The target is a carrier domain-containing protein from Hyphomicrobiales bacteria. Its site combines a largely hydrophobic helical surface with neighboring loops rich in aspartate.

Target sequence: MSTIRQAVVDILVERGGDPSIDPGEALFTSGRLDSVAAVQIMLVLERDFGIDLAEADFDISRLDTLNDLEQLVSA

Starting antibody Fv: VH: QVQLVQSGAEVKKPGASVKVSCKGSGYTFTKYFMHWVRQAPGQRLEWIGEIGPGGIYAKYNQKFKGRVTLTVDISASTAYMELSSLRSEDTAVYYCARVSFIYAPITLDIWGQGTLVTVSS VL: DVVMTQSPLSLPVTPGEPASISCRSSQSLLPSYGKLLLNWYLQKPGQSPQLLIYGASNRASGVPDRFSGSGSGTDFTLKISRVEAEDVGVYYCMQTLQLPLTFGQGTKVEIK

The predicted pose of the binder on its target:
Amino acid sequence: MSTIRQAVVDILVERGGDPSIDPGEALFTSGRLDSVAAVQIMLVLERDFGIDLAEADFDISRLDTLNDLEQLVSA
Amino acid sequence: QVQLVQSGAEVKKPGASVKVSCKGSGYTFTKYFMHWVRQAPGQRLEWIGEIGPGGIYAKYNQKFKGRVTLTVDISASTAYMELSSLRSEDTAVYYCARVSFIYAPITLDIWGQGTLVTVSS
Amino acid sequence: DVVMTQSPLSLPVTPGEPASISCRSSQSLLPSYGKLLLNWYLQKPGQSPQLLIYGASNRASGVPDRFSGSGSGTDFTLKISRVEAEDVGVYYCMQTLQLPLTFGQGTKVEIK
């Protein structure tokens, strides 16, 4: 189980959502997670995985699935 | 150049509805959340709601729940805010604002020019 | 909702002098991940708000270094080391801890 997967599950549970999530399932464009949840994921990526997302043209589609997130943290 | 251009001022009677448009240009519209904020005369800025990049998700300030609907037309790169059952206290300037995460946390980095909605009998 | 309280609400200043604006939140804006969830905006006369400071202390692109932000937890400060005529307008703090996003009342900075 990926550590980033568990962080997403924890965020979904904290927000009262269904913790069941497929690796290709959209998170933000589907409406499962709101903008505050996006901030939480970015903070986890920075703190726990050393990923700096302070780019000038941040693209939410890079975070929209577990597959996207796992690829981001494995790079 | 990134910008948000809103529709023109509206004058409405109590009980009517208003729909304000917000057209984005100079960026990929579907990569950002859009937020709506209003400012009544002499009052603080007040958050109305947000709509997600896919146009499916919307979340509203409970103060407006039941009266506000946020939508997008992705092919036109345009967001809409509709407010129904207007009251005199809804007289305000309404802004759309794009959310950027490059500054973390949530940052309303680009704002529309504002749309004055006047509700009077 | 998180209540944001600014002081002062009106701040007349002499050009070249410093200015200081206080913002207090009803809840800590420091989540477990250590980033401060507070932004500052400036609304110049006749204009839309514009981002000034993010994460309590970081200047947005193009913002002069005479603007600085500080604070932690529930108490935040925006300082202008030497006010210029172009700095007049209303300054707002905004929390991003939770929805709805909430703003302070605004601090009107004007040249006296």
């Amino acid at each position: 189980m990926s550590t980033i997967r568990q962080a997403v599950v924890d965020i979904l549970v904290e927000r009262g959502g269904d913790p069941s999530i497929d690796p290709g399932e959209a998170l933000f464009t589907s409406g499962r997670l709101d903008s505050v949840a996006a901030v939480q994921i970015m903070l986890v990526l920075e703190r726990d995985f050393g990923i700096d997302l302070a780019e000038a043209d941040f693209d939410i589609s890079r975070l929209d699935t577990l597959n996207d997130l796992e690829q981001l943290v494995s790079a | 150049q990134v910008q948000l251009v809103q529709s023109g001022a509206e004058v409405k009677k109590p009980g009517a509805s208003v729909k304000v448009s917000c057209k984005g240009s100079g960026y990929t519209f579907t990569k950002y959340f859009m937020h709506w904020v209003r400012q009544a005369p002499g009052q603080r800025l007040e958050w109305i709601g947000e709509i997600g990049p896919g146009g499916i998700y919307a979340k509203y300030n409970q103060k407006f729940k039941g009266r506000v609907t946020l939508t997008v037309d992705i092919s036109a790169s345009t967001a809409y805010m509709e407010l129904s059952s207007l009251r005199s206290e809804d007289t305000a300037v309404y802004y759309c604002a794009r959310v950027s995460f490059i500054y973390a946390p949530i940052t309303l980095d680009i704002w529309g020019q504002g749309t004055l909605v006047t509700v009077s009998s | 909702d998180v209540v944001m309280t600014q002081s002062p609400l009106s701040l007349p200043v002499t050009p070249g002098e410093p200015a200081s604006i206080s913002c207090r939140s009803s809840q800590s804006l420091l989540p477990s991940y250590g980033k401060l969830l507070l932004n500052w905006y400036l609304q110049k006369p006749g204009q839309s708000p514009q981002l000034l400071i993010y994460g309590a202390s970081n200047r947005a692109s193009g913002v002069p270094d005479r603007f600085s932000g500080s604070g932690s937890g529930t108490d935040f400060t925006l300082k202008i080391s030497r006010v210029e005529a172009e700095d007049v307008g209303v300054y707002y703090c905004m929390q991003t801890l939770q929805l709805p996003l909430t703003f302070g009342q605004g601090t009107k900075v004007e040249i006296k």

All structures and binding changes here come from a computational model that evaluates predicted interfaces, and none is measured. Residues are numbered sequentially along each chain, and antibody residues are marked heavy or light. Each variant is compared with the reference, the best design up to that point.

## Variant 1: heavy K31P and G54Y

Heavy Lys31 forms a salt bridge with target Asp59, while heavy Gly54 grazes target Thr29. Substituting proline and tyrosine, respectively, is predicted to be harmless. Proline still rests against Asp59 but cannot pair with its charge, and tyrosine makes only glancing contacts. Heavy Lys59 also loses its salt bridge to target Asp34, though a new hydrogen bond from heavy His35 to target Ser35 may help compensate.

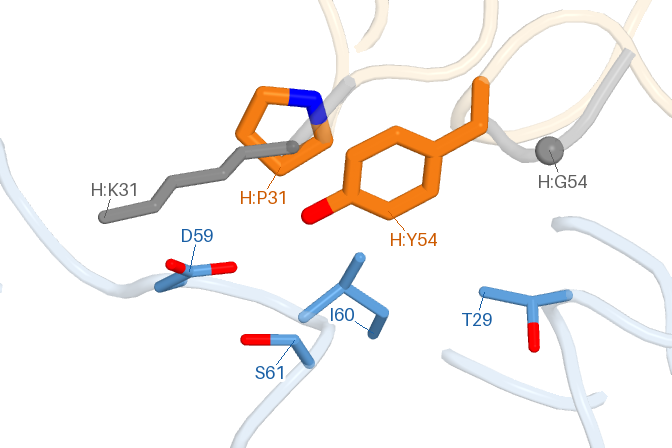
Heavy K31P and G54Y near target Thr29 and Asp59, with old side chains gray, new ones orange and target residues blue. Dashes in these pictures mark polar contacts in a single prediction; some don't hold up in repeat predictions, and the text doesn't count them.

## Variant 2: heavy F101R and light Y33F

Heavy Phe101 sits against a mostly hydrophobic patch including target Val39, Met42, Phe58 and Ile60. Light Tyr33 lies on target Leu43, Val44 and Arg47. The calculation disfavors the paired substitutions and yields no reliable pose. Placing arginine's charge in a nonpolar patch is a plausible cause, but neither substitution is tested alone.

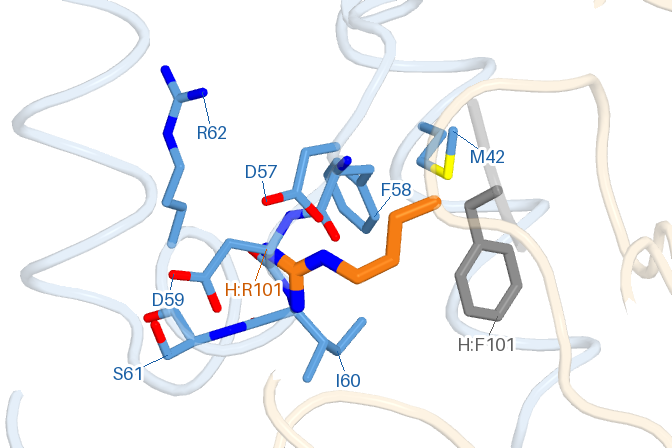
Heavy F101R, overlaid on the reference pose, near target Met42, Phe58 and Ile60.

## Variant 3: light S32Q

Light Ser32 hydrogen-bonds to target Arg47 through its backbone. Glutamine leaves the prediction essentially unchanged. The bond persists, probably because it needs no particular side chain.

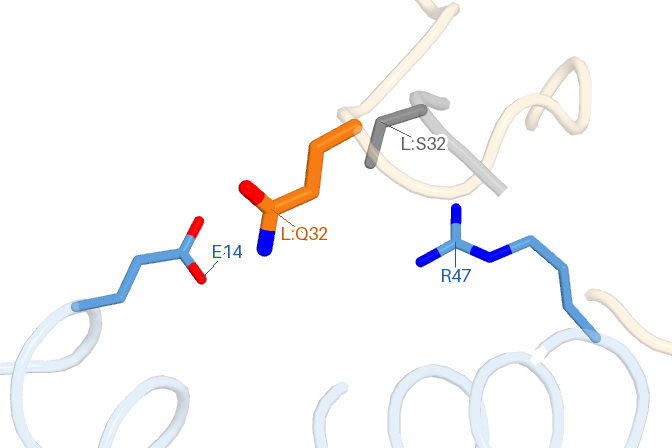
Light S32Q with target Glu14 and Arg47.

## Variant 4: heavy F101L

Leucine replaces the heavy Phe101 ring that covers the patch around target Met42. This is predicted to be harmless. Leucine finds no stable contact, but the pose shifts, bringing heavy Lys31 against target Asp57 and Phe58, and heavy Phe33 against target Ala38. That repacking may offset the missing ring.

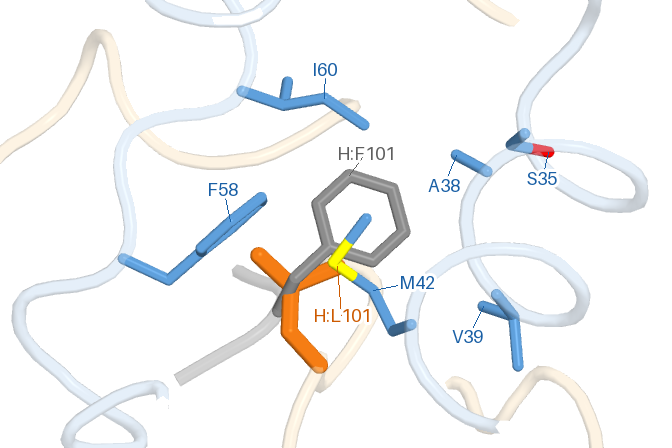
Heavy F101L with target Ala38, Val39, Met42, Phe58 and Ile60.

## Variant 5: heavy I106L

Heavy Ile106 contacts target Ser35, Val36 and Val39. Its isomer leucine is favored by the calculation, and this variant becomes the reference. Leucine keeps the Ser35 and Val39 contacts, while heavy His35 gains a hydrogen bond to Ser35. Moving the side-chain branch away from the backbone may let this region fit more comfortably.

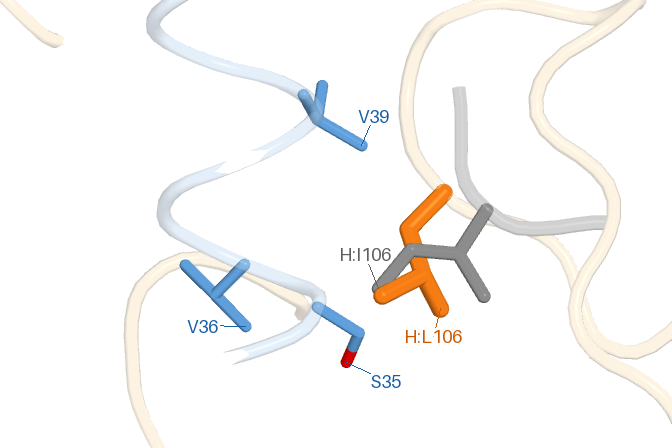
Heavy I106L with target Ser35, Val36 and Val39.

## Variant 6: light Y33L

Light Tyr33 leans on target Leu43, Val44 and Arg47. Leucine is neither favored nor disfavored. It trades Arg47 for target Gln40 and retains both hydrophobic partners, suggesting that an aromatic ring is optional here.

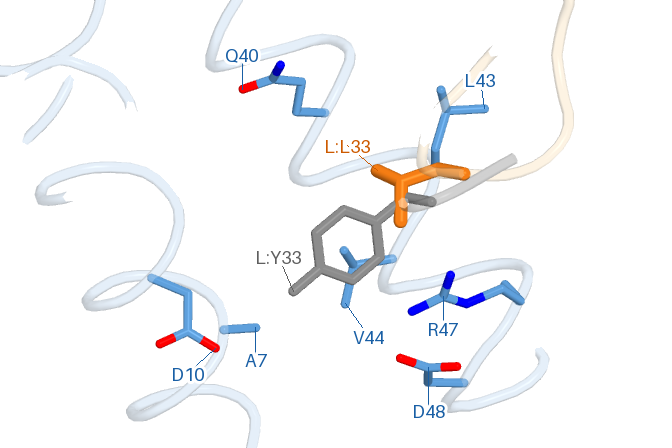
Light Y33L with target Gln40, Leu43, Val44 and Arg47.

## Variant 7: light G34M

Light Gly34 only brushes target Arg47. The calculation is indifferent to methionine, which makes no lasting target contact and so probably buries little extra surface.

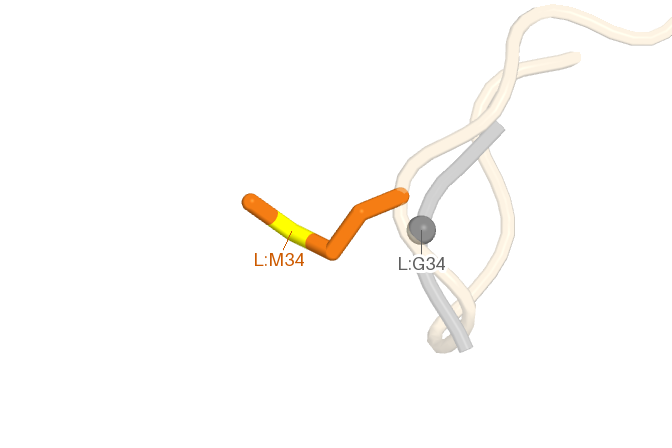
Light G34M, with no target residue close enough to draw.

## Variant 8: heavy L106Y

Heavy Leu106 rests on target Ser35 and Val39. Tyrosine here is predicted to be harmful, even though it also reaches target Val36 and heavy Ile102 now meets target Ala54. The contacts do not explain the loss, although the larger, more polar side chain may fit poorly.

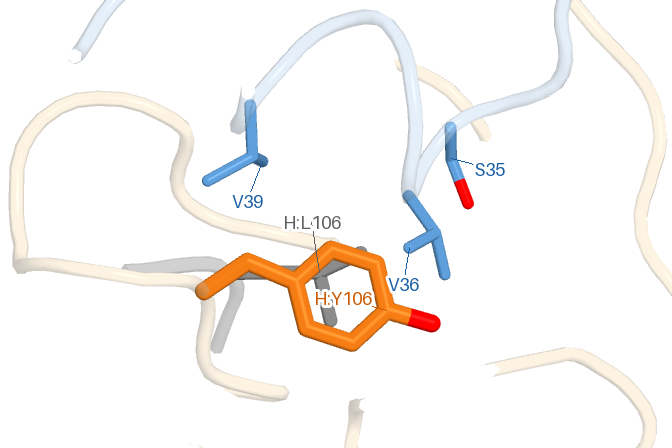
Heavy L106Y with target Ser35, Val36 and Val39.

## Variant 9: heavy Y103G and light Y33H

Heavy Tyr103 has no consistent target partner, whereas light Tyr33 touches target Leu43, Val44 and Arg47. The calculation strongly favors the pair, and both substitutions enter the reference. Histidine keeps only the Arg47 contact, and glycine skims target Glu46 and Ala54. Meanwhile, heavy Ala104 settles onto target Met42 and Leu43, and heavy Pro53 onto target Phe28, although heavy His35 loses its hydrogen bond. Removing a bulky side chain may let the third heavy-chain binding loop, CDR-H3, approach more closely, but this variant cannot separate the two effects.

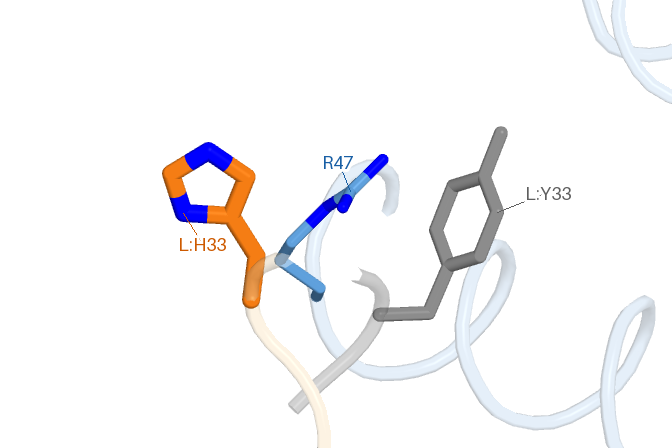
Light Y33H beside target Arg47, with the previous binder overlaid on the new pose.

## Variant 10: heavy P105Q

Heavy Pro105 makes no sustained contact with the target. Glutamine is predicted to be helpful and is carried forward. It only grazes target Val39, but heavy Ser100 gains a hydrogen bond to target Asp57, and heavy His35 regains its bond to target Ser35. Light Leu37 loses contact with Val39. The benefit seems indirect, perhaps because releasing proline's backbone constraint lets the loop adjust.

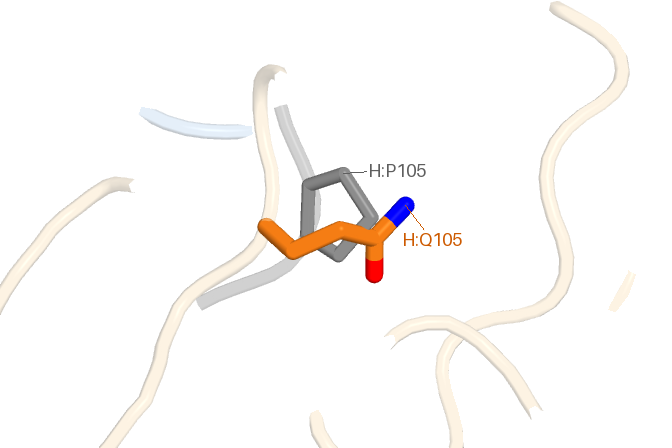
Heavy P105Q, with no target residue near enough to show.

## Variant 11: heavy G103A

In the reference, heavy Gly103 now shares a backbone-to-backbone hydrogen bond with target Leu53. Alanine is predicted to be harmless but offers no gain, so glycine stays. The bond survives and light Leu37 returns to target Val39, suggesting that the loop has room for a methyl group.

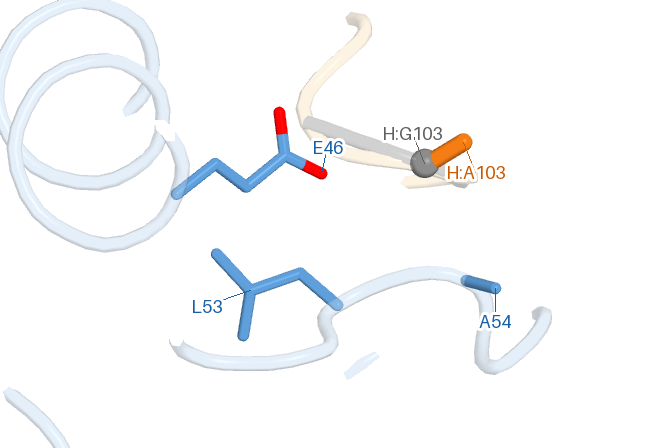
Heavy G103A with target Glu46, Leu53 and Ala54.

## Variant 12: light H33Y

Light His33 now contacts target Leu43, Val44 and Arg47. Restoring tyrosine makes no appreciable difference to the calculation, and histidine remains. Tyrosine keeps those partners and adds target Gln40. This reversal points to heavy Y103G as the likely source of the gain in variant 9, although the background now includes heavy P105Q.

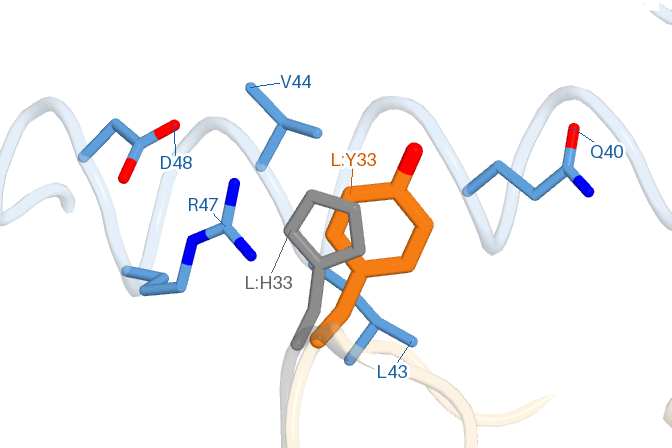
Light H33Y with target Gln40, Leu43, Val44 and Arg47.

## Variant 13: light Q98I

Light Gln98 lies just within reach of target Val36. Isoleucine is computed to be neutral. Light Leu37 again meets target Val39, but the isoleucine stays at the margin, where its hydrophobicity probably counts for little.

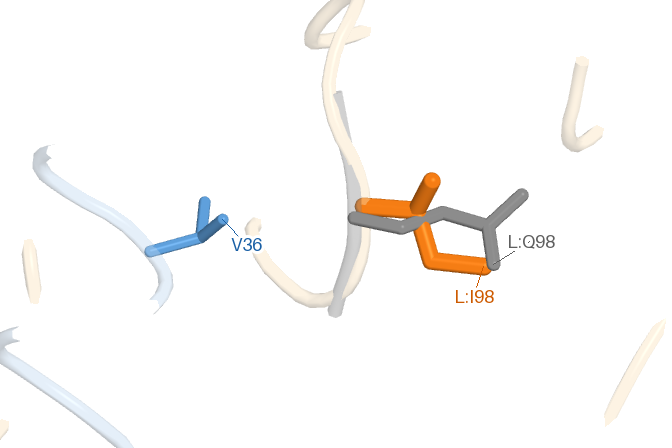
Light Q98I beside target Val36.

## Variant 14: heavy R98F

Heavy Arg98 makes only faint contact with target Asp57. Phenylalanine is disfavored by the calculation. The ring finds no stable partner, heavy Tyr32 loses its hydrogen bond and packing with Asp57, and heavy Tyr57 leaves target Thr29, although heavy Phe33 gains target Ile60. Arginine may support the neighboring loops and supply positive charge near an acidic surface.

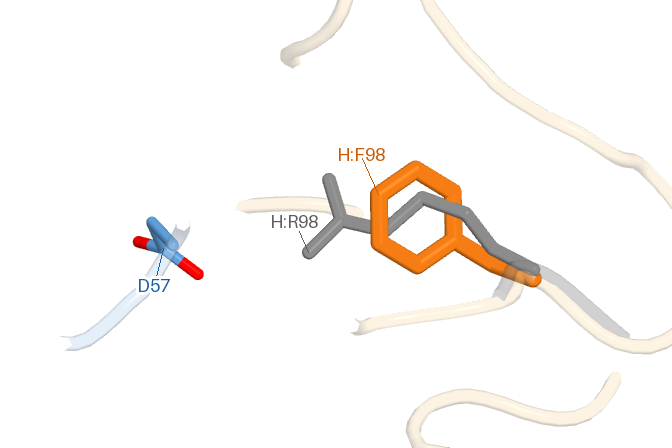
Heavy R98F beside target Asp57.

## Variant 15: heavy K59R

Heavy Lys59 forms a salt bridge with target Asp34 while lying near the like charge of target Arg15. Arginine is predicted to be harmless, and the reference stands. It preserves the bridge and adds hydrogen bonds to the backbone of target Gly31 and Arg32. These may only repay the cost of displacing water.

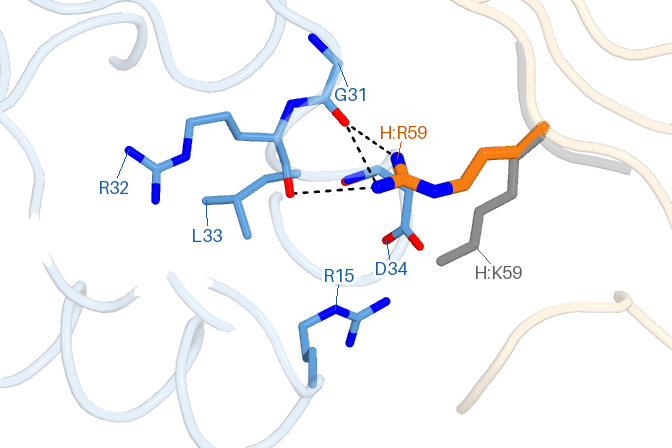
Heavy K59R with target Arg15, Gly31, Arg32 and Asp34.

## The resulting design

The best design is variant 10, which carries heavy Y103G, P105Q and I106L with light Y33H. The calculation strongly favors it over the start and predicts its interface with confidence.

Final sequence: VH: QVQLVQSGAEVKKPGASVKVSCKGSGYTFTKYFMHWVRQAPGQRLEWIGEIGPGGIYAKYNQKFKGRVTLTVDISASTAYMELSSLRSEDTAVYYCARVSFIGAQLTLDIWGQGTLVTVSS VL: DVVMTQSPLSLPVTPGEPASISCRSSQSLLPSHGKLLLNWYLQKPGQSPQLLIYGASNRASGVPDRFSGSGSGTDFTLKISRVEAEDVGVYYCMQTLQLPLTFGQGTKVEIK

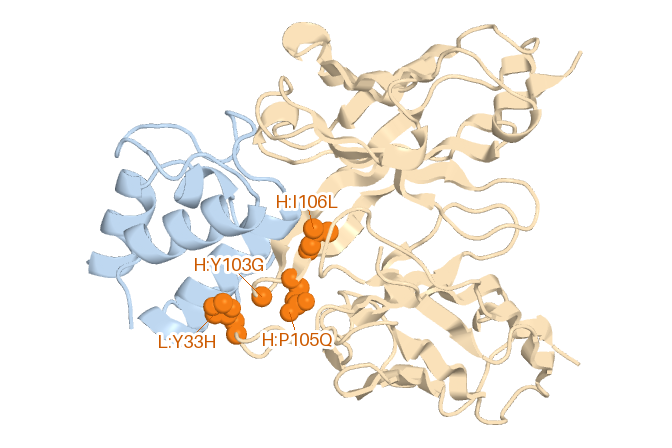
The final complex, with the target pale blue, the binder pale orange and side chains that differ from the start as orange spheres.

## What the predictions favor

The favored interface covers the target's helical surface with hydrophobic side chains. Heavy Phe101, Ala104 and Leu106 cover target Ser35, Val36, Val39 and Met42, while light position 33 meets target Leu43 and Val44 and accepts histidine, tyrosine or leucine.

Polar partners surround this core. Heavy His35 and Glu50 hydrogen-bond to target Ser35, and heavy Tyr32 and Ser100 to target Asp57. Heavy Lys31, heavy Lys59 and light Lys35 pair with target Asp59, Asp34 and Glu46, respectively, though the heavy-chain bridges appear replaceable.

In CDR-H3, whose backbone bonds to target Leu53, Asp57 and Phe58, the predictions favor glycine or alanine at heavy 103, glutamine over proline at 105, and leucine at 106. They argue against tyrosine at heavy 106, against exchanging heavy Arg98 for phenylalanine and, less certainly, against bulk at heavy 103 or positive charge at heavy 101.